Mutational analysis of a minibinder against a cupin domain-containing protein

The target was a cupin domain-containing protein from Actinomycetes.

Target sequence: MSYPESVYFGDTGETIATLRPATGEADILMESGVRVSYLTTAAQSAGEFGLYRWDFGDQATGPAPHFHRSISESFFVLSGIVTLFDGAQEHETGPGDFLFVPKGGIHSFRNDHGPASMLILFTPGAPREGYFELLGEVAAGRLAFTPEEWVAICKDNDQFYPDTAPR

Starting binder sequence: SEEEEEALEEKFKEAQKKYNEFKKENPRPTEEELREKLEELAKFAKMELIKIDGDMAEFKTPSGKVYAMLLFV

Predicted structure:
Amino acid sequence: MSYPESVYFGDTGETIATLRPATGEADILMESGVRVSYLTTAAQSAGEFGLYRWDFGDQATGPAPHFHRSISESFFVLSGIVTLFDGAQEHETGPGDFLFVPKGGIHSFRNDHGPASMLILFTPGAPREGYFELLGEVAAGRLAFTPEEWVAICKDNDQFYPDTAPR
Amino acid sequence: SEEEEEALEEKFKEAQKKYNEFKKENPRPTEEELREKLEELAKFAKMELIKIDGDMAEFKTPSGKVYAMLLFV
Repeated sequence: MSYPESVYFGDTGETIATLRPATGEADILMESGVRVSYLTTAAQSAGEFGLYRWDFGDQATGPAPHFHRSISESFFVLSGIVTLFDGAQEHETGPGDFLFVPKGGIHSFRNDHGPASMLILFTPGAPREGYFELLGEVAAGRLAFTPEEWVAICKDNDQFYPDTAPR
Repeated sequence: SEEEEEALEEKFKEAQKKYNEFKKENPRPTEEELREKLEELAKFAKMELIKIDGDMAEFKTPSGKVYAMLLFV
């Protein structure tokens, strides 16, 4: 195995790094109290990865067990306790704990023990922001879908459930 | 009518919000508790609970239109 081929051909490098302070405003505030911060999007990383900070409030919340067909997902706990499901059992994880979910891996996450914070990493990058924004709208009860519409939305966002996933 | 269908859609959105509040208080309901709450919400929305399928429940209007109640958002 070798390094990827070069894609930057300038002679001296560029001053193009960006800092996102931890105290900045979240990009999404959900009615559940969840705050999502877009640390690096697929657009910013040229499709290489997406990295988000997921800050839970007091309300316990989280998705049903699900899997992705095109992206892997990783969780790194920053504070509090996050219940991470690995497809076989739930783990009450704390700061410094890490879960890697390969493509196809069944997983879920939930803050059963109050406020918590974690990083979510997706590889490769995908346009995950619209899906997170949609989840916020549903959490607020502002949207209604037919079953066919919801299945299509899930497919478009690489969201599949073990008992209802289409081929 | 179109006006009657829009009113039912608003009732359904209200039912979704009530489910979300129930979920706040009951993060891990038993199957029985979940079904009981969904029947209550279907009645509230003037709809019929016709299916619970993993991550969603299907609510049917009198005219036959079906809405997906999202259970794990």

All structures and outcomes described here were computed predictions, not measurements.

The first round put isoleucine in place of the binder's Glu9, arginine in place of Ala68, leucine in place of Phe72 and threonine in place of Val73, and was predicted to bind far worse than the starting design. Arg68 kept the backbone hydrogen bond from the third strand to target Phe145 but approached target Arg167, a possible repulsion. The binder's tail also slipped from target Pro63 and Val138 to Gly62 and Ala139.

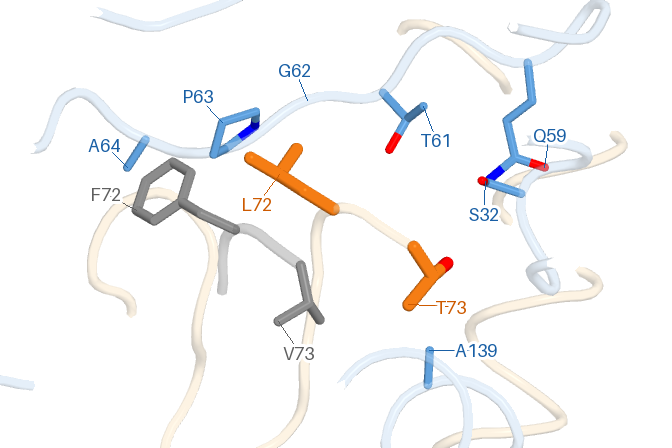
Leucine in place of Phe72 and threonine in place of Val73, with old side chains gray, new ones orange and target residues, including Pro63 and Ala139, blue. Throughout, dashed lines are the polar contacts of just the one model drawn; the discussion ignores those that don't recur across predictions.

Serine in place of Gln16, glutamate in place of Pro27, valine in place of Asp55 and arginine in place of Leu70 gave worse predicted binding. Arg70 hydrogen-bonded to target Tyr131 and Tyr161 but gave up leucine's nonpolar contact with Val138. The binder shifted, and its Phe72 left target Pro63.

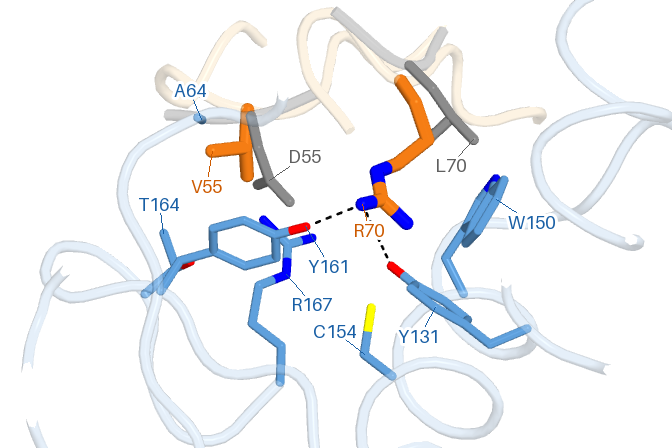
Arginine in place of Leu70 and valine in place of Asp55, with target Tyr131, Trp150 and Tyr161.

With alanine in place of Lys13 and Arg28, serine in place of Leu70 and leucine in place of Phe72, the binder was predicted to bind far worse. It could not be placed reliably. Possible causes included removing Arg28's salt bridges to target Glu90 and Asp112, and Leu70's packing against target Val138 and Trp150.

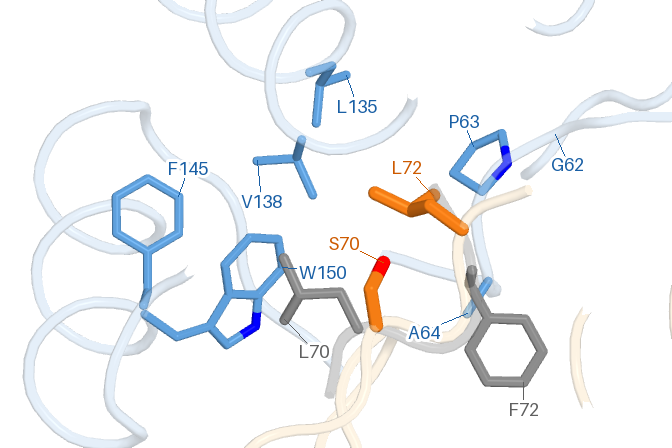
Leucine in place of Phe72 and serine in place of Leu70, with target Pro63, Val138 and Trp150.

Glutamate in place of Lys13, alone, was predicted to bind far worse. From the first helix, lysine had lain along target Arg142, Leu143 and Ala144, whereas glutamate only grazed that loop. A shorter chain ending in a carboxylate probably suited this surface poorly, despite the nearby arginine.

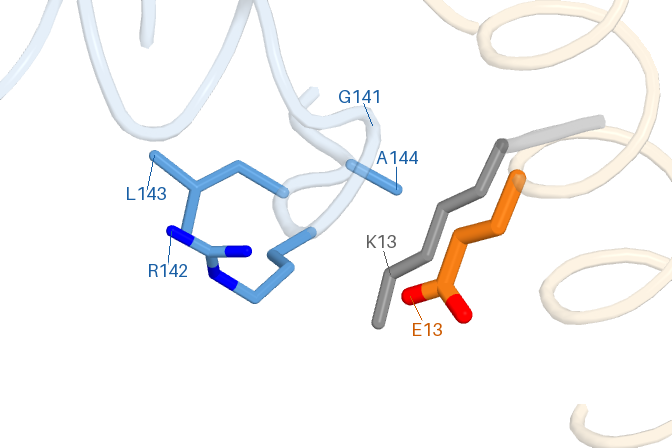
Glutamate in place of Lys13, with target Gly141 to Ala144.

The fifth round combined alanine in place of Lys13, tyrosine in place of Gly54 and Val73, and glutamate in place of Phe72, leaving predicted binding about the same. Ala13 lost the lysine's contacts, while Tyr54 reached target Tyr161 and Pro162, and Tyr73 covered target Val138 and Ala139. Gains may have offset losses, and the starting design remained the current lead.

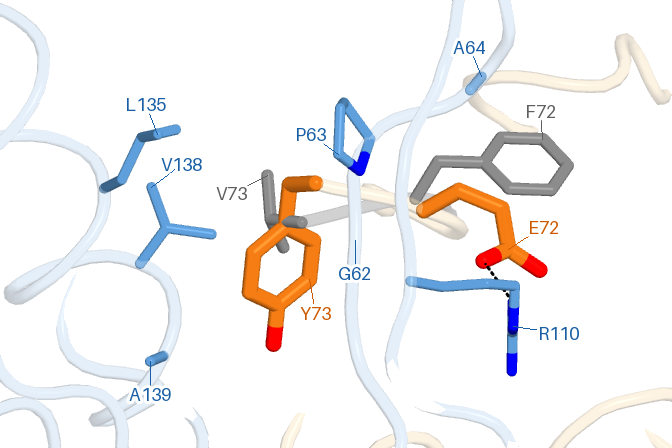
Glutamate in place of Phe72 and tyrosine in place of Val73, with target Gly62, Ala64 and Val138.

Tyrosine in place of Lys23 was predicted to bind better, and this variant became the current lead. The lysine, on the first helix, had held a positive charge near target Arg110. Tyrosine instead hydrogen-bonded to that arginine and to the backbone of target Gly62, and rested against Thr61. The mutation apparently exchanged repulsion for polar bonding and packing.

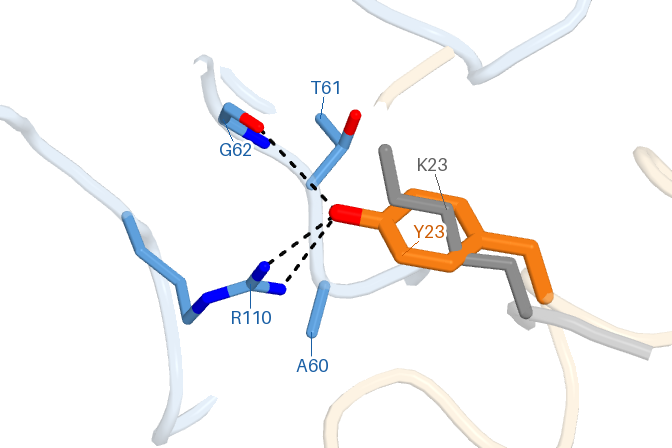
Tyrosine in place of Lys23, with target Thr61, Gly62 and Arg110.

Next came tryptophan in place of Phe12, alanine in place of Lys13, valine in place of Tyr23 and methionine in place of Phe72, together predicted to bind far worse than the current lead. Ala13 and Val23 made no lasting contact, and Trp12 only brushed target Ala144, suggesting that the first helix had lost much of its hold.

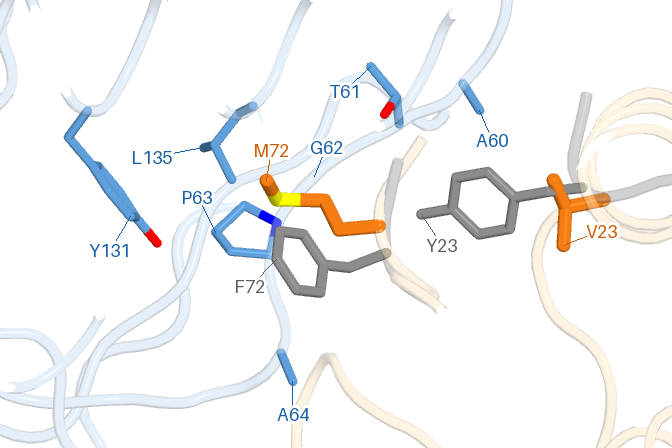
Methionine in place of Phe72 and valine in place of Tyr23, with target Thr61, Pro63 and Leu135.

Tyrosine in place of Lys13 made predicted binding worse. The ring kept target Leu143 and Ala144 but not Arg142, and binder Tyr23 lost its packing against target Thr61. The bulkier residue may have disturbed the seating of the helix.

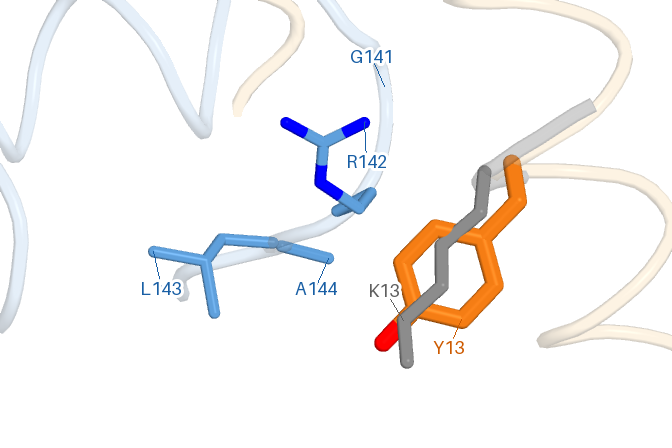
Tyrosine in place of Lys13, with target Gly141 to Ala144.

The ninth round, with glutamate in place of Lys17 and Leu70, serine in place of Asp53 and isoleucine in place of Val73, was predicted to bind far worse. No dependable complex emerged. A carboxylate would be costly where Leu70 had met target Val138 and Trp150, although that mutation was not tested alone.

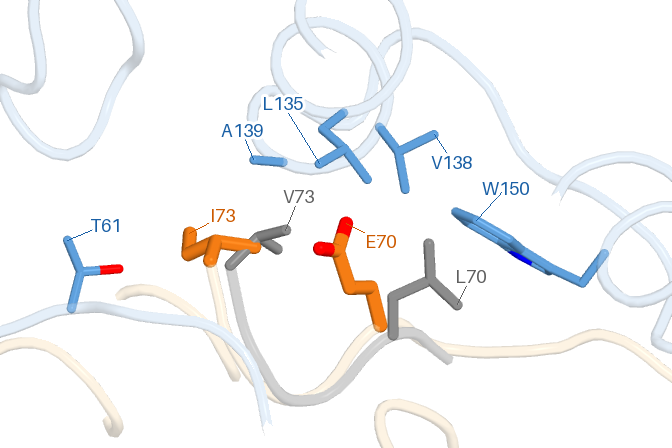
Isoleucine in place of Val73 and glutamate in place of Leu70, with target Val138, Ala139 and Trp150.

With leucine in place of Lys13, the binder was predicted to bind about as well, and lysine was retained. Leucine preserved the packing against target Leu143 and Ala144. This suggested that the lysine's aliphatic chain mattered more than its charge or its contact with target Arg142.

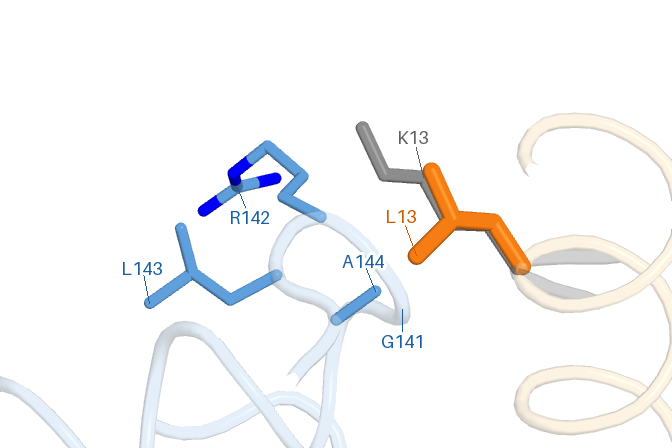
Leucine in place of Lys13, with target Gly141 to Ala144.

Glutamate in place of Lys13 and Lys24, lysine in place of Glu14 and phenylalanine in place of Ala68 led to far worse predicted binding. The arrangement was too uncertain to assign contacts. Glu13 had already been harmful alone, and Phe68 may have crowded the strand's pairing with target Phe145.

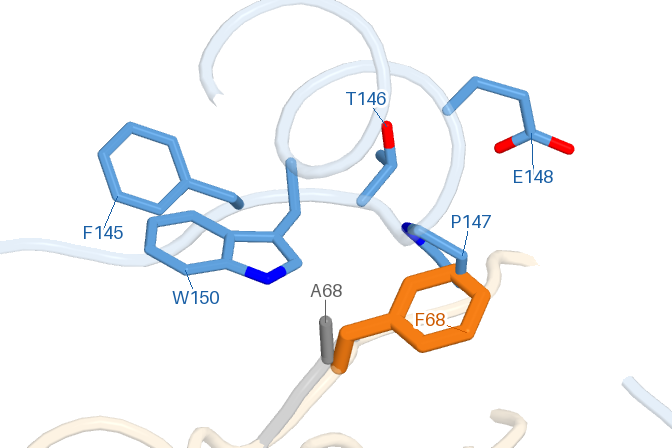
Phenylalanine in place of Ala68, overlaid on the earlier design's pose, with target Phe145, Pro147 and Trp150.

The twelfth round introduced leucine in place of Asp53, aspartate in place of Gly54, methionine in place of Leu70 and tyrosine in place of Phe72. The variant was predicted to bind better and became the current lead. Where glycine had made no stable contact, Asp54 lay against target Tyr161 and hydrogen-bonded to the backbone of Asp163, despite their like charges. Met70 preserved the hydrophobic contact with target Val138 and Trp150, Tyr72 kept target Pro63 while trading Trp150 for Ala64, and Leu53 scarcely reached the target. The added loop contacts plausibly helped, but no single mutation could be credited.

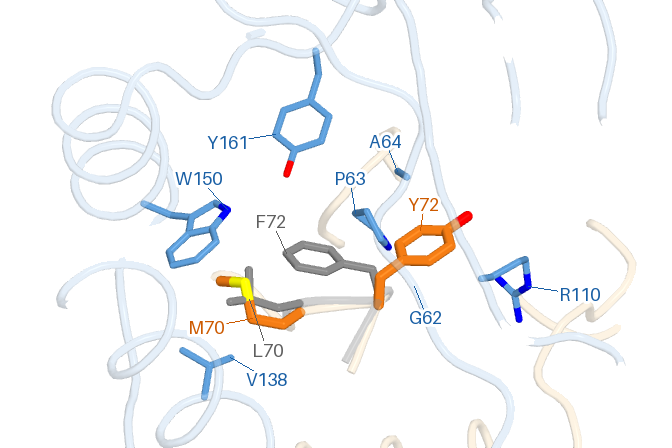
Tyrosine in place of Phe72 and methionine in place of Leu70, with target Pro63, Ala64, Val138 and Trp150.

A variant with valine in place of Tyr23, glutamate in place of Asp54 and Asp55, and leucine in place of Ala68 was predicted to bind worse. Valine could not supply the hydrogen bond to target Arg110. The longer acidic side chains moved to target Ala64, giving up bonds to Asp163, Trp150 and Arg167, and Leu68's extra packing apparently did not compensate.

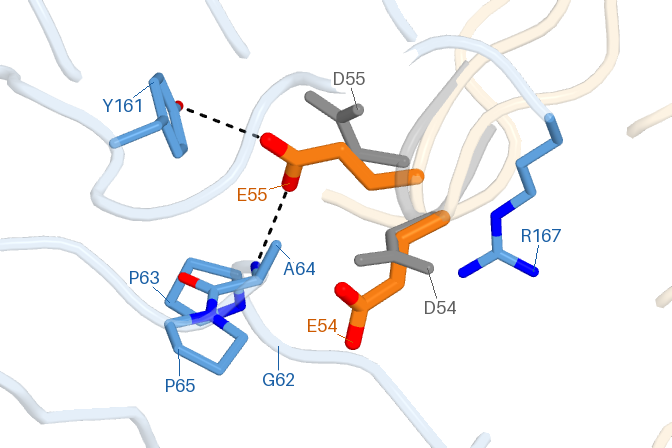
Glutamate in place of Asp54 and Asp55, with the old binder overlaid on the new pose, and target Ala64, Tyr161 and Arg167.

Isoleucine in place of Glu9, methionine in place of Phe12, tyrosine in place of Lys17 and aspartate in place of Glu58 made predicted binding far worse. Binder positions 12 and 17 lost target Ala144 and Gly141, respectively, while Asp58 still met target Pro147. The loss may therefore have arisen along the first helix, although binder Asp54 and Asp55 also changed contacts.

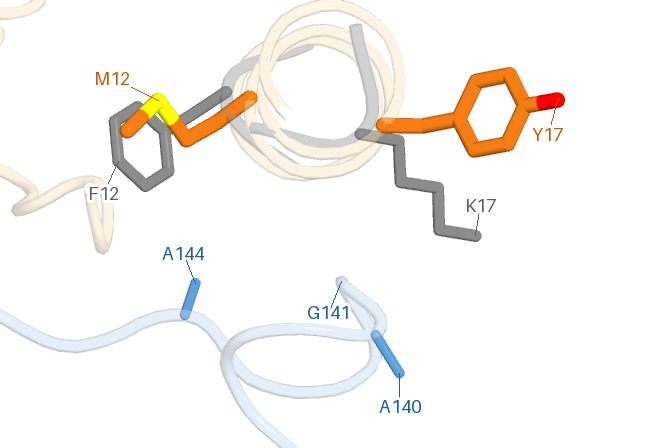
Tyrosine in place of Lys17 and methionine in place of Phe12, with target Ala140, Gly141 and Ala144.

The fifteenth round placed tryptophan in place of Glu9, arginine in place of Lys24 and Glu58, and alanine in place of Pro27, and was predicted to bind far worse. The original residues at 24, 27 and 58 had touched target Gln59, Ala60 and Pro147, respectively, but without a trustworthy model of the complex the cause remained unresolved.

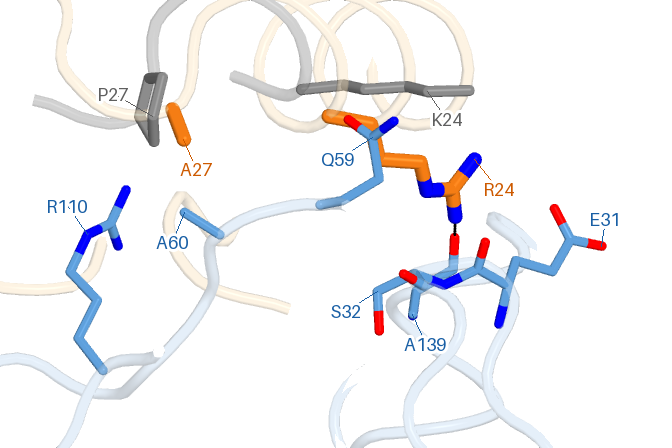
Arginine in place of Lys24 and alanine in place of Pro27, with target Gln59, Ala60 and Arg110.

Leucine in place of Met56, on the second strand, was predicted to bind far worse. Methionine had rested on target Pro147, whereas leucine met Trp150. A flexible, unbranched chain may fit better there, though this small change in contacts hardly explained so large an effect.

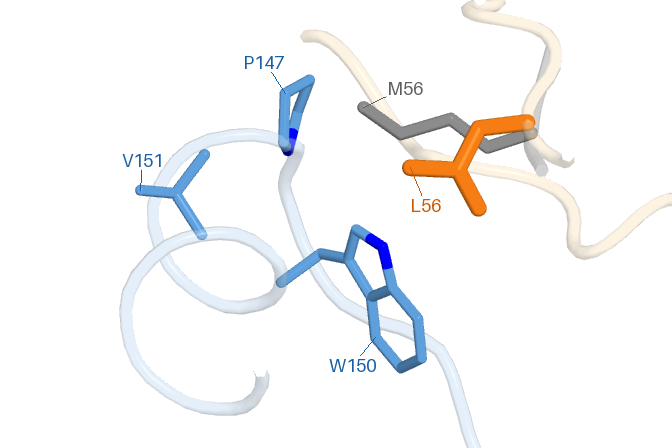
Leucine in place of Met56, with target Pro147, Trp150 and Val151.

With leucine in place of Phe12, phenylalanine in place of Arg28, alanine in place of Tyr72 and isoleucine in place of Val73, predicted binding was worse. Phe28 still touched target Arg110 but could not form salt bridges to Glu90 and Asp112, and Leu12 only skimmed target Ala144. These losses seemed the likelier causes, since the tail kept its partners.

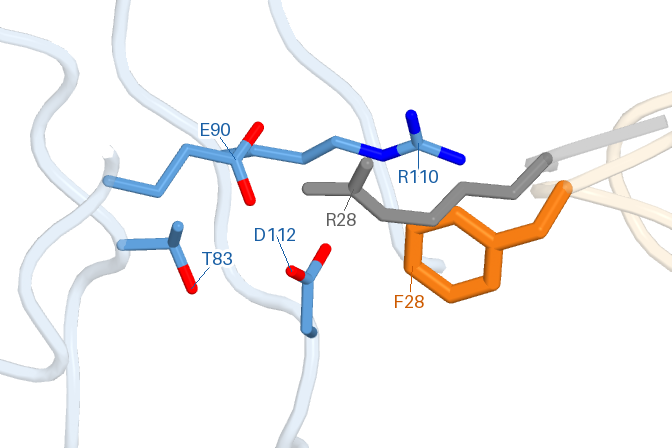
Phenylalanine in place of Arg28, with target Glu90, Arg110 and Asp112.

The best design overall came from the twelfth round and carried Tyr23, Leu53, Asp54, Met70 and Tyr72. It was predicted to bind better than the starting design, with a confidently modelled interface.

Final binder sequence: SEEEEEALEEKFKEAQKKYNEFYKENPRPTEEELREKLEELAKFAKMELIKILDDMAEFKTPSGKVYAMMLYV

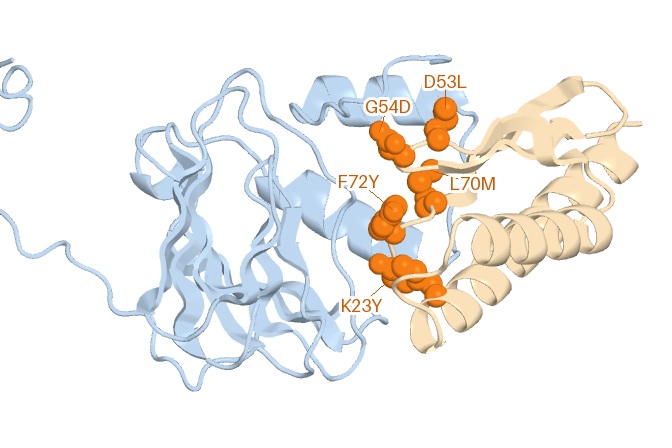
The final complex, with the target pale blue, the binder pale orange and side chains that differ from the start as orange spheres.

Taken together, the predictions favored a first helix that lay against target Gly141 to Ala144 through Phe12, Lys17 and an aliphatic chain, lysine or leucine, at position 13. The clearest single gain was tyrosine at position 23, a neutral hydrogen-bonding partner for target Arg110, while binder Arg28 paired with the acidic target residues Glu90 and Asp112. On the strands, the predictions favored Met56 against target Pro147, a small residue at 68 pairing its backbone with target Phe145, and leucine or methionine at 70 against target Val138 and Trp150. Short acidic side chains at 54 and 55 near target Tyr161, and an aromatic ring at 72 against target Pro63, completed the interface.

The predictions disfavored glutamate or tyrosine at 13 and leucine at 56, each tested alone. Charged or polar residues at 70, bulky ones at 68, valine at 23 and replacement of Phe12 or Arg28 also appeared best avoided, although that evidence came only from combined mutations.